# A nanobody against the strands and loops of OmpK

An aspartate sits in a loop of OmpK, an outer membrane protein from Gammaproteobacteria, with an arginine next door and strands rich in aromatic side chains close by. This mixed surface was the target for a series of nanobody variants, each carrying one change and ranked against the current lead. All structures and binding outcomes described here came from computation, and none was measured.

The target sequence: QKVGLGSDINVPWFGKVGLNLYGTYDSNKKDWNGFQISTNWFKPFYFFENGSFISYQGYIDYQFGMEDEYSQASNGGAMFNGIYWHSDRFAVGYGLKGYKDIYGIKDTNSFKSTGFGHYLAVTYKF

The starting nanobody: QLQLVESGGGLVQPGGSLRLSCEASGFGYFLWKSGWYRQAPGKQRELVAFIYYGGTPNYADSVKGRFTISRDNAKNTVYLQMNSLRPEDTAIYYCATEVVGMRRPGRIDDYWGKGTPVTVSS

This is the structural model for those sequences.
């Protein structure tokens, strides 16, 4: 039950930057259980003559207002940073993602809410 | 989702001019490559012109020198200025955009408008 608002702008010397707000509605409790502010960016910083390019892109998510009576963490977050080469039919890149107390949850034996990950992407568009 | 809306088509006499606009609405996408295709009755859809985010244009030979493509990144709008129109330019003109999702690094998607008709006739 996520509901979101957002806006993007093109920044001439950088690229595209977005700001989004999301809320999670618990339909069983008929009340809100958490909000997220997200800042996103996409900066193309090198262009080849054929129009392909290399970008820096990522996001920062901040989560707050988790009022679940079973949760001791009301804040959490994540971030991603990546560098990608984009061509007409291929994108190849590498990124890093970190997160802490995601969704306001502390680490348990069965759920890791804080961590770090590598992200390698190879995408082909048919 | 991302939505493309064309405008500016219509009926014009040979030698006349029209300016097509394509406005993208939605968020979370980087509009990398945008352009115009056209399809006349009974013919295959063909590329007319496209422009990269950085402003580098490309034109089909049949329109080079007569059409100018441009983009306004602040308005997420791509324009096609069509001058010296000929009857063979009569077609439905479609806006198309290749995008990268800002939260889906490496994914490239295509979006198409519904088209705007252009008729060049005496």
């Amino acid at each position: 039950q996520k509901v979101g608002l957002g806006s993007d702008i093109n920044v001439p010397w950088f690229g595209k930057v977005g700001l989004n707000l999301y809320g999670t509605y618990d339909s069983n409790k008929k009340d809100w259980n958490g909000f997220q502010i997200s800042t996103n960016w996409f900066k193309p910083f090198y262009f080849f003559e054929n129009g392909s390019f290399i970008s820096y892109q990522g996001y920062i998510d901040y989560q707050f207002g988790m009022e679940d009576e079973y949760s001791q963490a009301s804040n959490g977050g994540a971030m991603f940073n990546g560098i990608y080469w984009h061509s007409d039919r291929f994108a190849v890149g590498y990124g890093l993602k970190g997160y802490k107390d995601i969704y306001g949850i502390k680490d348990t034996n069965s759920f890791k809410s804080t961590g770090f990950g590598h992200y390698l992407a190879v995408t082909y568009k048919f | 989702q991302l939505q493309l809306v064309e405008s500016g088509g219509g009926l014009v006499q040979p030698g006349g001019s029209l300016r097509l606009s394509c406005e993208a609405s939605g968020f979370g996408y980087f509009l990398w490559k945008s352009g115009w295709y056209r399809q006349a009755p009974g013919k295959q859809r063909e590329l007319v012109a496209f422009i990269y985010y950085g402003g580098t244009p490309n034109y089909a030979d049949s329109v080079k020198g007569r059409f100018t493509i441009s983009r306004d990144n602040a308005k997420n709008t791509v324009y096609l200025q069509m001058n010296s129109l000929r009857p063979e330019d009569t077609a439905i003109y479609y806006c198309a955009t290749e995008v990268v999702g800002m939260r889906r690094p490496g994914r490239i998607d295509d979006y198409w408008g519904k088209g705007t008709p252009v008729t060049v006739s005496s």

Numbering runs sequentially along each chain and follows no antibody scheme. In the starting model, the binder's CDR1 and CDR2 loops laid aromatic rings against target Phe42, Pro44, Phe47 and Phe53, while binder Lys33 paired with the loop aspartate, target Asp88. CDR3 stretched across the strands, reaching from target Lys16 to Lys125.

## CDR3 on the strands and CDR1 beside the aspartate

The first design changed proline 105 to alanine in CDR3, where the proline ring had rested against target Gln57, Phe80 and Tyr84. From what the model said, the change likely had no effect on binding, and it was not kept. Alanine reached only Tyr84, which suggested that the ring's wider footprint added little.

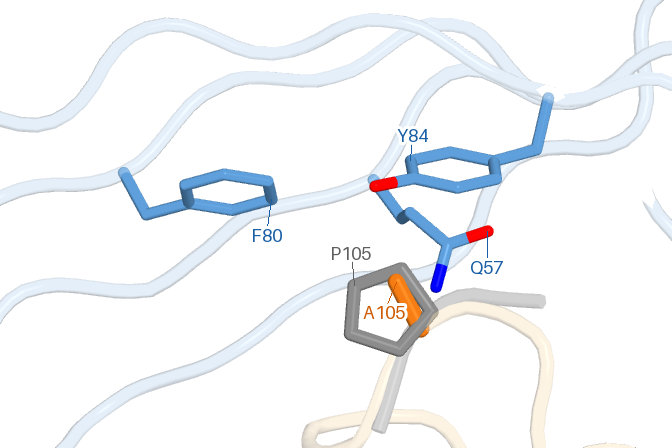
Proline 105 to alanine beside target Gln57, Phe80 and Tyr84, with the old side chain in gray, the new one in orange and target residues in blue. Throughout, dashed lines are the polar contacts of just the one model drawn; the text follows the consensus of the predictions, so the two can differ.

In CDR1, tryptophan 32 to serine removed a large ring that lay against target Gly51, Phe53, Ser87 and Asp88. Engineered into the current lead, the change was predicted to preserve binding, and tryptophan stayed. Serine touched only Phe53, but binder Tyr52 gained a hydrogen bond to target Asp88, perhaps offsetting the lost packing.

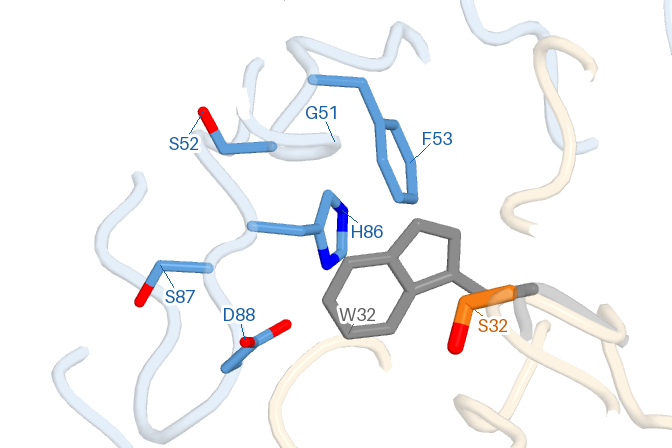
Tryptophan 32 to serine, with target Gly51, Phe53, Ser87 and Asp88.

Arginine 103 to lysine altered a CDR3 residue that hydrogen-bonded to target Asn40, leaned on Tyr59 and formed a salt bridge with Asp61. The computed verdict on binding was unfavorable. The variant could not be placed reliably, so there were no new contacts to read. Positive charge alone was apparently insufficient.

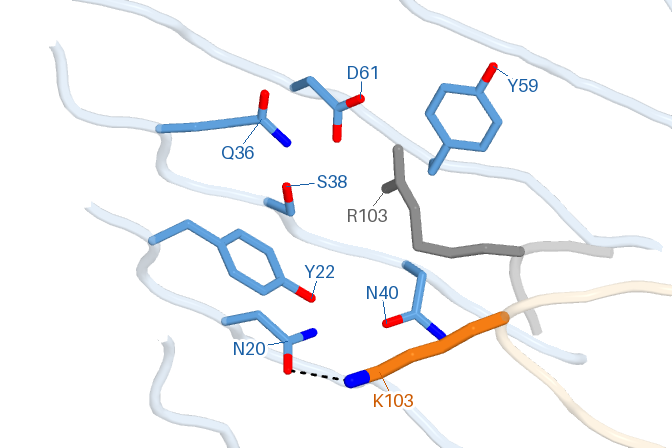
Arginine 103 to lysine, with target Asn40, Tyr59 and Asp61.

Arginine 103 to glutamine offered a neutral amide to the same target residues, Asn40, Tyr59 and Asp61. According to the model, this likely diminished binding, and arginine remained. Again no dependable arrangement emerged. Arginine's flat guanidinium group combines charge, reach and hydrogen bonding, and probably neither replacement could supply that combination.

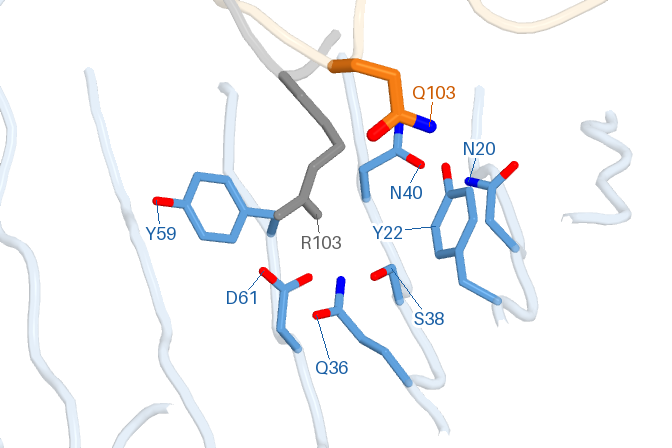
Arginine 103 to glutamine, with target Asn20, Asn40, Tyr59 and Asp61.

Tryptophan 32 to arginine put a positive charge where the ring had met target Gly51, Phe53, Ser87 and Asp88. Built into the current lead, it was predicted to loosen binding greatly and was dropped. The model settled on no trustworthy complex, so any explanation was tentative. Target Asp88 already had binder Lys33 as a partner, and another cation may have disturbed that pairing.

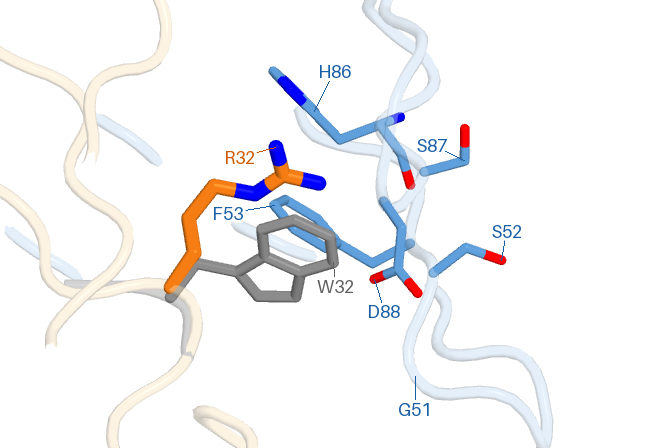
Tryptophan 32 to arginine, laid onto the earlier design's pose, with target Phe53, Ser87 and Asp88.

Phenylalanine 30 to leucine trimmed the CDR1 side chain nestled among target Phe42, Pro44 and Phe53. Its effect on binding was evaluated, and the prediction was neutral, so phenylalanine stayed. Leucine held on to Phe42 and Pro44 but lost Phe53. Elsewhere, the salt bridge from binder Lys33 disappeared, while binder Gly101 gained a backbone hydrogen bond to target Gln57. A smaller hydrophobic group seemed adequate, though these shifts may have offset each other.

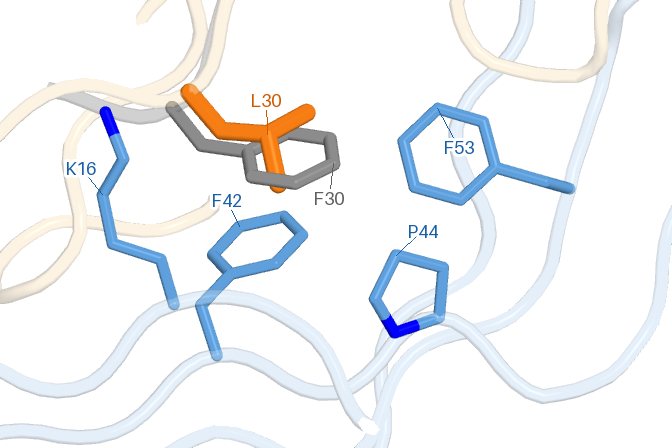
Phenylalanine 30 to leucine, with target Phe42, Pro44 and Phe53.

## The middle of CDR3

Methionine 102 to threonine shortened a side chain that had spread over target Lys16, Val17, Asn40, Trp41 and Phe42. The model indicated that this likely enhanced binding, and the design became the current lead. Threonine stayed against Phe42 and made a backbone hydrogen bond to Asn40.

The surrounding contacts also shifted. Binder Phe30 reached target Phe47, binder Arg103 hydrogen-bonded to target Asn20, and binder Arg104 took over the contact with target Tyr59, while binder Tyr29 and Asn73 lost backbone hydrogen bonds. Threonine is β-branched and favors an extended backbone, so it may have seated the loop better than flexible methionine did.

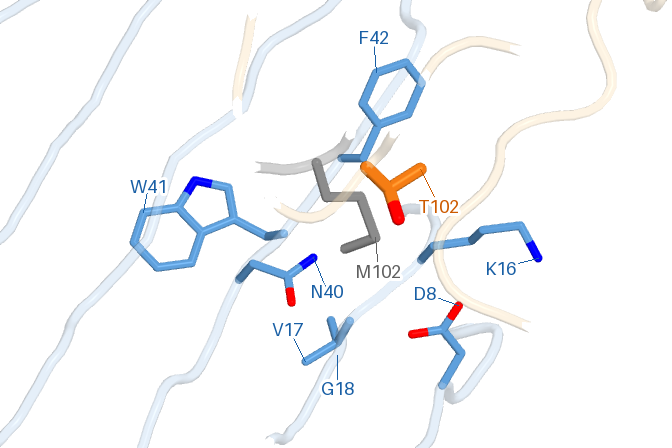
Methionine 102 to threonine, with target Lys16, Asn40, Trp41 and Phe42.

Arginine 104 to lysine changed a residue that now lay on target Tyr59 and paired with Asp61. Introduced into the current lead, it was expected to preserve binding, and it was not carried forward. Lysine made no persistent contact with the target, so the arginine's interactions were probably worth less than they looked.

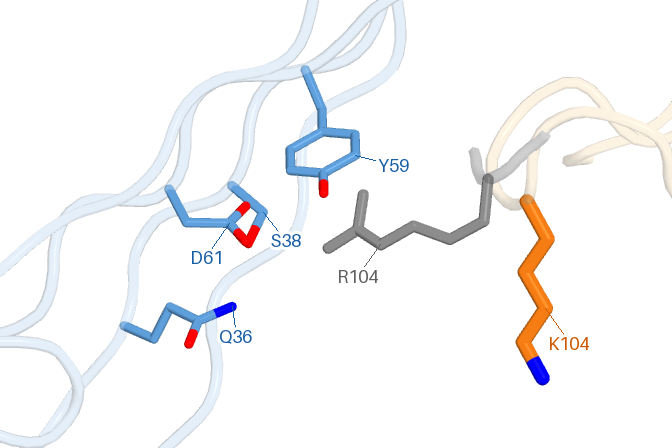
Arginine 104 to lysine, with target Tyr59 and Asp61.

## CDR1 and CDR2 at the target's loops

Tryptophan 32 to phenylalanine put a smaller ring among target Gly51, Phe53, Ser87 and Asp88, removing the indole nitrogen that by now hydrogen-bonded to the Gly51 backbone. The computed call on binding was favorable, and Phe32 joined Thr102 in the current lead. The new ring fitted against target Gly51, Ser52, Phe53 and Ser87 and no longer pressed on Asp88. Binder Thr56 gained a hydrogen bond, and binder Asp109 replaced Asp110 as a partner of target Lys125. A compact nonpolar ring plausibly suited this space better.

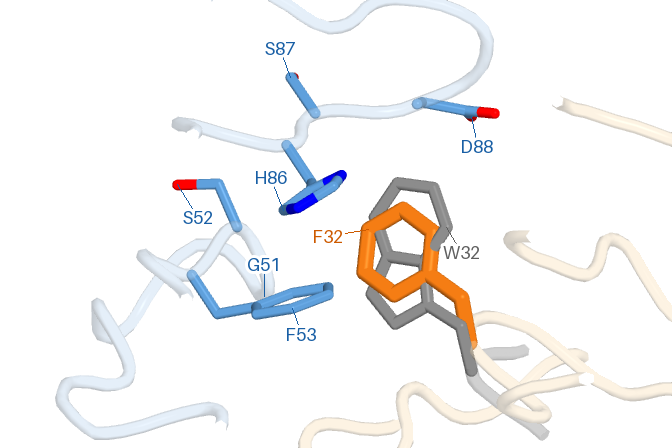
Tryptophan 32 to phenylalanine, with target Gly51, Ser52, Phe53 and Ser87.

In CDR2, threonine 56 to lysine removed the hydroxyl that had just found the backbone of target Glu49. Judging by the model, this likely left binding unchanged, and threonine stayed. Lysine lay against target Asn50 and formed no salt bridge with Glu49. The lost hydrogen bond was probably of little value, as is common where water can compete.

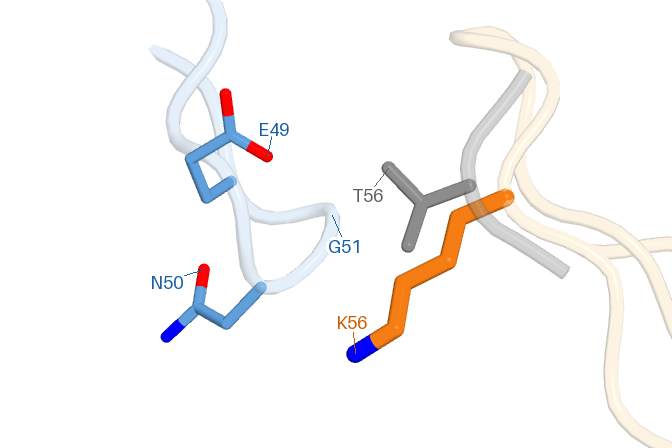
Threonine 56 to lysine, with target Glu49, Asn50 and Gly51.

Lysine 33 to histidine replaced the CDR1 side chain that ran alongside target Asp88 and formed a salt bridge with it. Placed in the current lead, the change was predicted to weaken binding sharply and was discarded. No reliable binding geometry came out of the calculation. Histidine is shorter and mostly uncharged at neutral pH, so it probably left the carboxylate without a suitable partner.

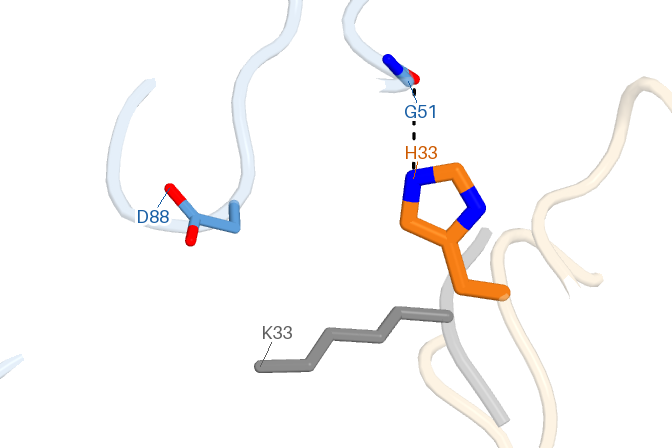
Lysine 33 to histidine, with target Gly51 and Asp88.

## The glycines of CDR3

Glycine 101 to aspartate added an acidic side chain at a position that had only grazed target Phe42. The predicted effect on binding was favorable, and the current lead took on Asp101. The aspartate merely brushed target Gln57, while binder Thr102 and Arg103 lost their hydrogen bonds to target Asn40 and Asn20, respectively. The contacts did not explain the gain, although an effect on the loop's shape or charge was possible.

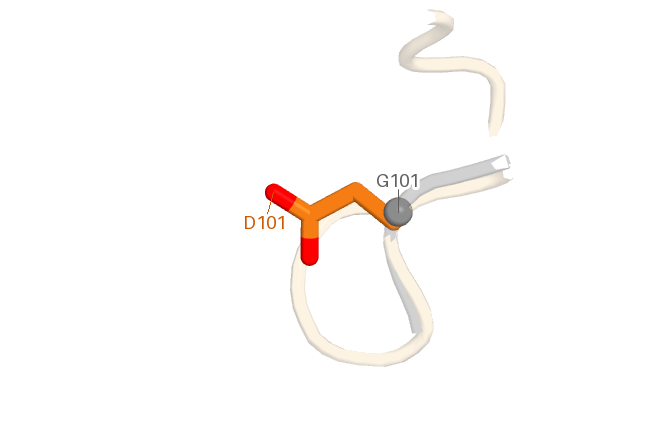
Glycine 101 to aspartate, with no target residue near enough to be drawn.

Glycine 106 to alanine added a methyl group to a residue whose backbone hydrogen-bonded to target Thr123. From what the model said, this likely reduced binding, so glycine was retained. Alanine kept the bond and touched target Tyr84. Other CDR3 contacts appeared too, but binder Phe30 lost target Phe47. The methyl may have strained a backbone shape that glycine adopts easily, a cost that contacts alone would not reveal.

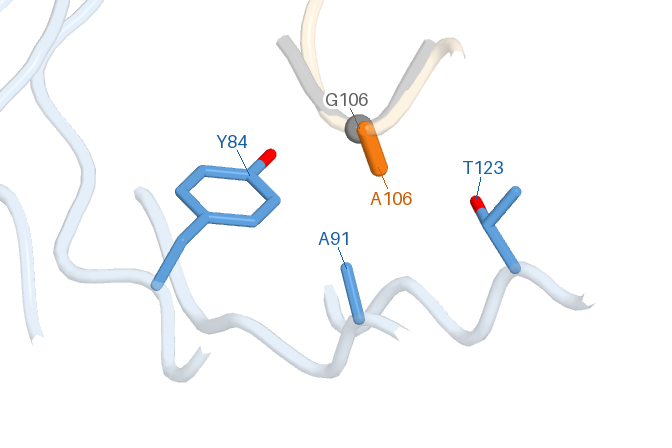
Glycine 106 to alanine, with target Tyr84, Ala91 and Thr123.

## Around target Gly51

Threonine 56 to valine swapped a hydroxyl for a methyl in CDR2, where the threonine by now only skimmed target Glu49. Engineered into the current lead, it preserved predicted binding and was not adopted. Valine rested on target Gly51. Since lysine had also been tolerated, this position seemed to ask little of its side chain.

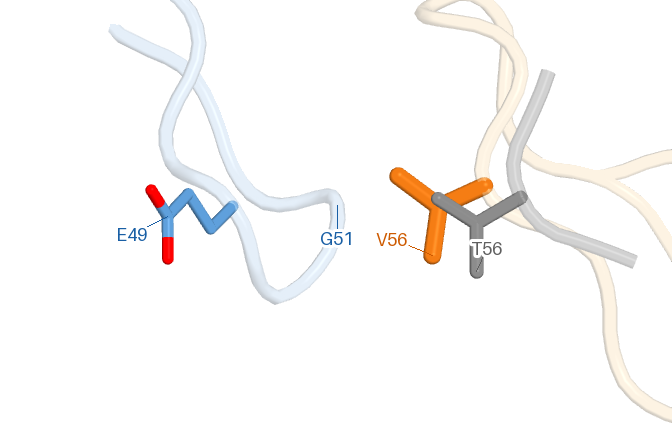
Threonine 56 to valine, with target Glu49 and Gly51.

Phenylalanine 32 to lysine put a flexible cation in place of the ring that met target Gly51, Ser52, Phe53 and Ser87. When binding was computed, the call was unfavorable, and phenylalanine stayed. Lysine still touched Phe53 and hydrogen-bonded to the Ser87 backbone, but made no salt bridge with target Asp88. Binder Tyr52 bonded to that aspartate, as it had in the serine design. With serine tolerated and both cations penalized, positive charge looked like the liability here, beyond any loss of packing.

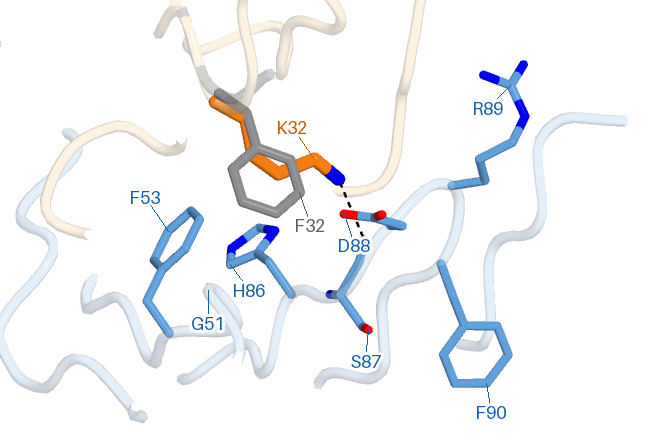
Phenylalanine 32 to lysine, with target Phe53, Ser87, Asp88 and Arg89.

## CDR3 beside target Arg89 and Lys125

Aspartate 110 to asparagine neutralized a CDR3 residue that formed a salt bridge with target Arg89. The model suggested that this likely made no difference to binding, and aspartate was kept. Asparagine made only glancing contact with target Lys125. Binder Glu98 lost its own bridge to Arg89 but also escaped the like charge of target Asp88, which gained a hydrogen bond from binder Tyr52. These effects may have roughly cancelled.

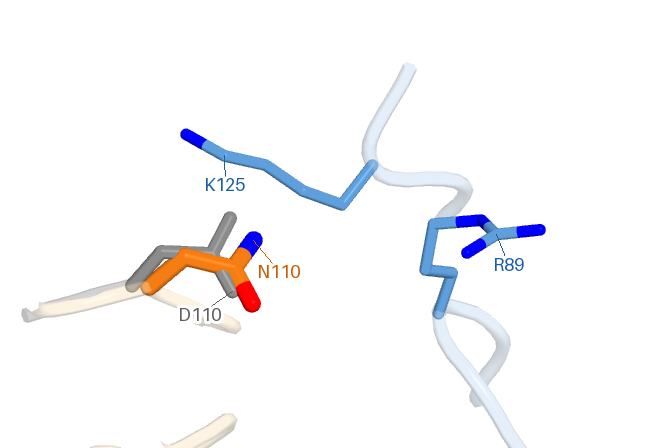
Aspartate 110 to asparagine, with target Arg89 and Lys125.

Aspartate 110 to glutamine replaced the same partner of target Arg89 with a longer amide. Built into the current lead, it was predicted to loosen binding and was set aside. The contacts resembled those of the asparagine design, but binder Lys33 no longer lay snugly against target Asp88, and binder Glu98 lost its hydrogen bond to the Arg89 backbone. Because asparagine was equally uncharged, the extra length was the likelier cause.

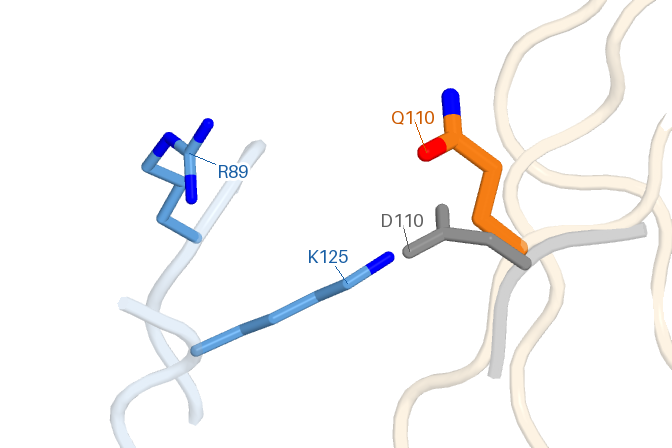
Aspartate 110 to glutamine, with target Arg89 and Lys125.

## The whole interface

The best design of the series combined methionine 102 to threonine, tryptophan 32 to phenylalanine and glycine 101 to aspartate. Its predicted binding was far better than that of the start, and its interface was modelled with confidence.

Its sequence: QLQLVESGGGLVQPGGSLRLSCEASGFGYFLFKSGWYRQAPGKQRELVAFIYYGGTPNYADSVKGRFTISRDNAKNTVYLQMNSLRPEDTAIYYCATEVVDTRRPGRIDDYWGKGTPVTVSS

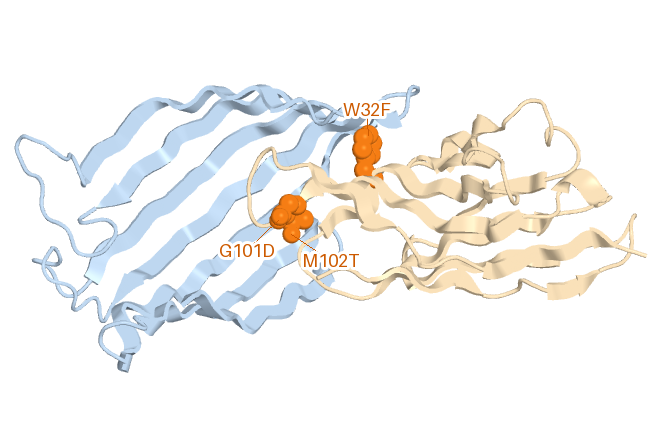
The whole final complex, with the target in pale blue, the binder in pale orange and the side chains that differ from the start as orange spheres.

In CDR1, the predictions favored phenylalanine at binder position 32, against target Gly51 to Phe53, next to a lysine at 33 that paired with target Asp88. At binder position 30, either phenylalanine or leucine served to cover target Phe42 and Pro44. Binder Phe27, Tyr52, Tyr53, Val100 and Ile108 added packing, and Glu98 and Asp109 paired with target Arg89 and Lys125, though none of these was varied.

In CDR3, the predictions favored aspartate at 101, threonine at 102 against target Phe42, and glycine at 106 beside target Thr123. Arginine was preferred at binder position 103, although it was tested only in the starting design and was not among the final contacts. Position 110 suited a short side chain, acid or amide, while 56, 104 and 105 tolerated the replacements tried.

The binder changes to avoid, as far as these predictions went, were a positive charge at 32, histidine at 33, lysine or glutamine at 103, even a methyl group at 106, and glutamine at 110. Overall, the modelled OmpK surface favored compact side chains that fitted its aromatic strands, with charges placed where they had a partner or, as at binder position 101, stood largely clear of the target.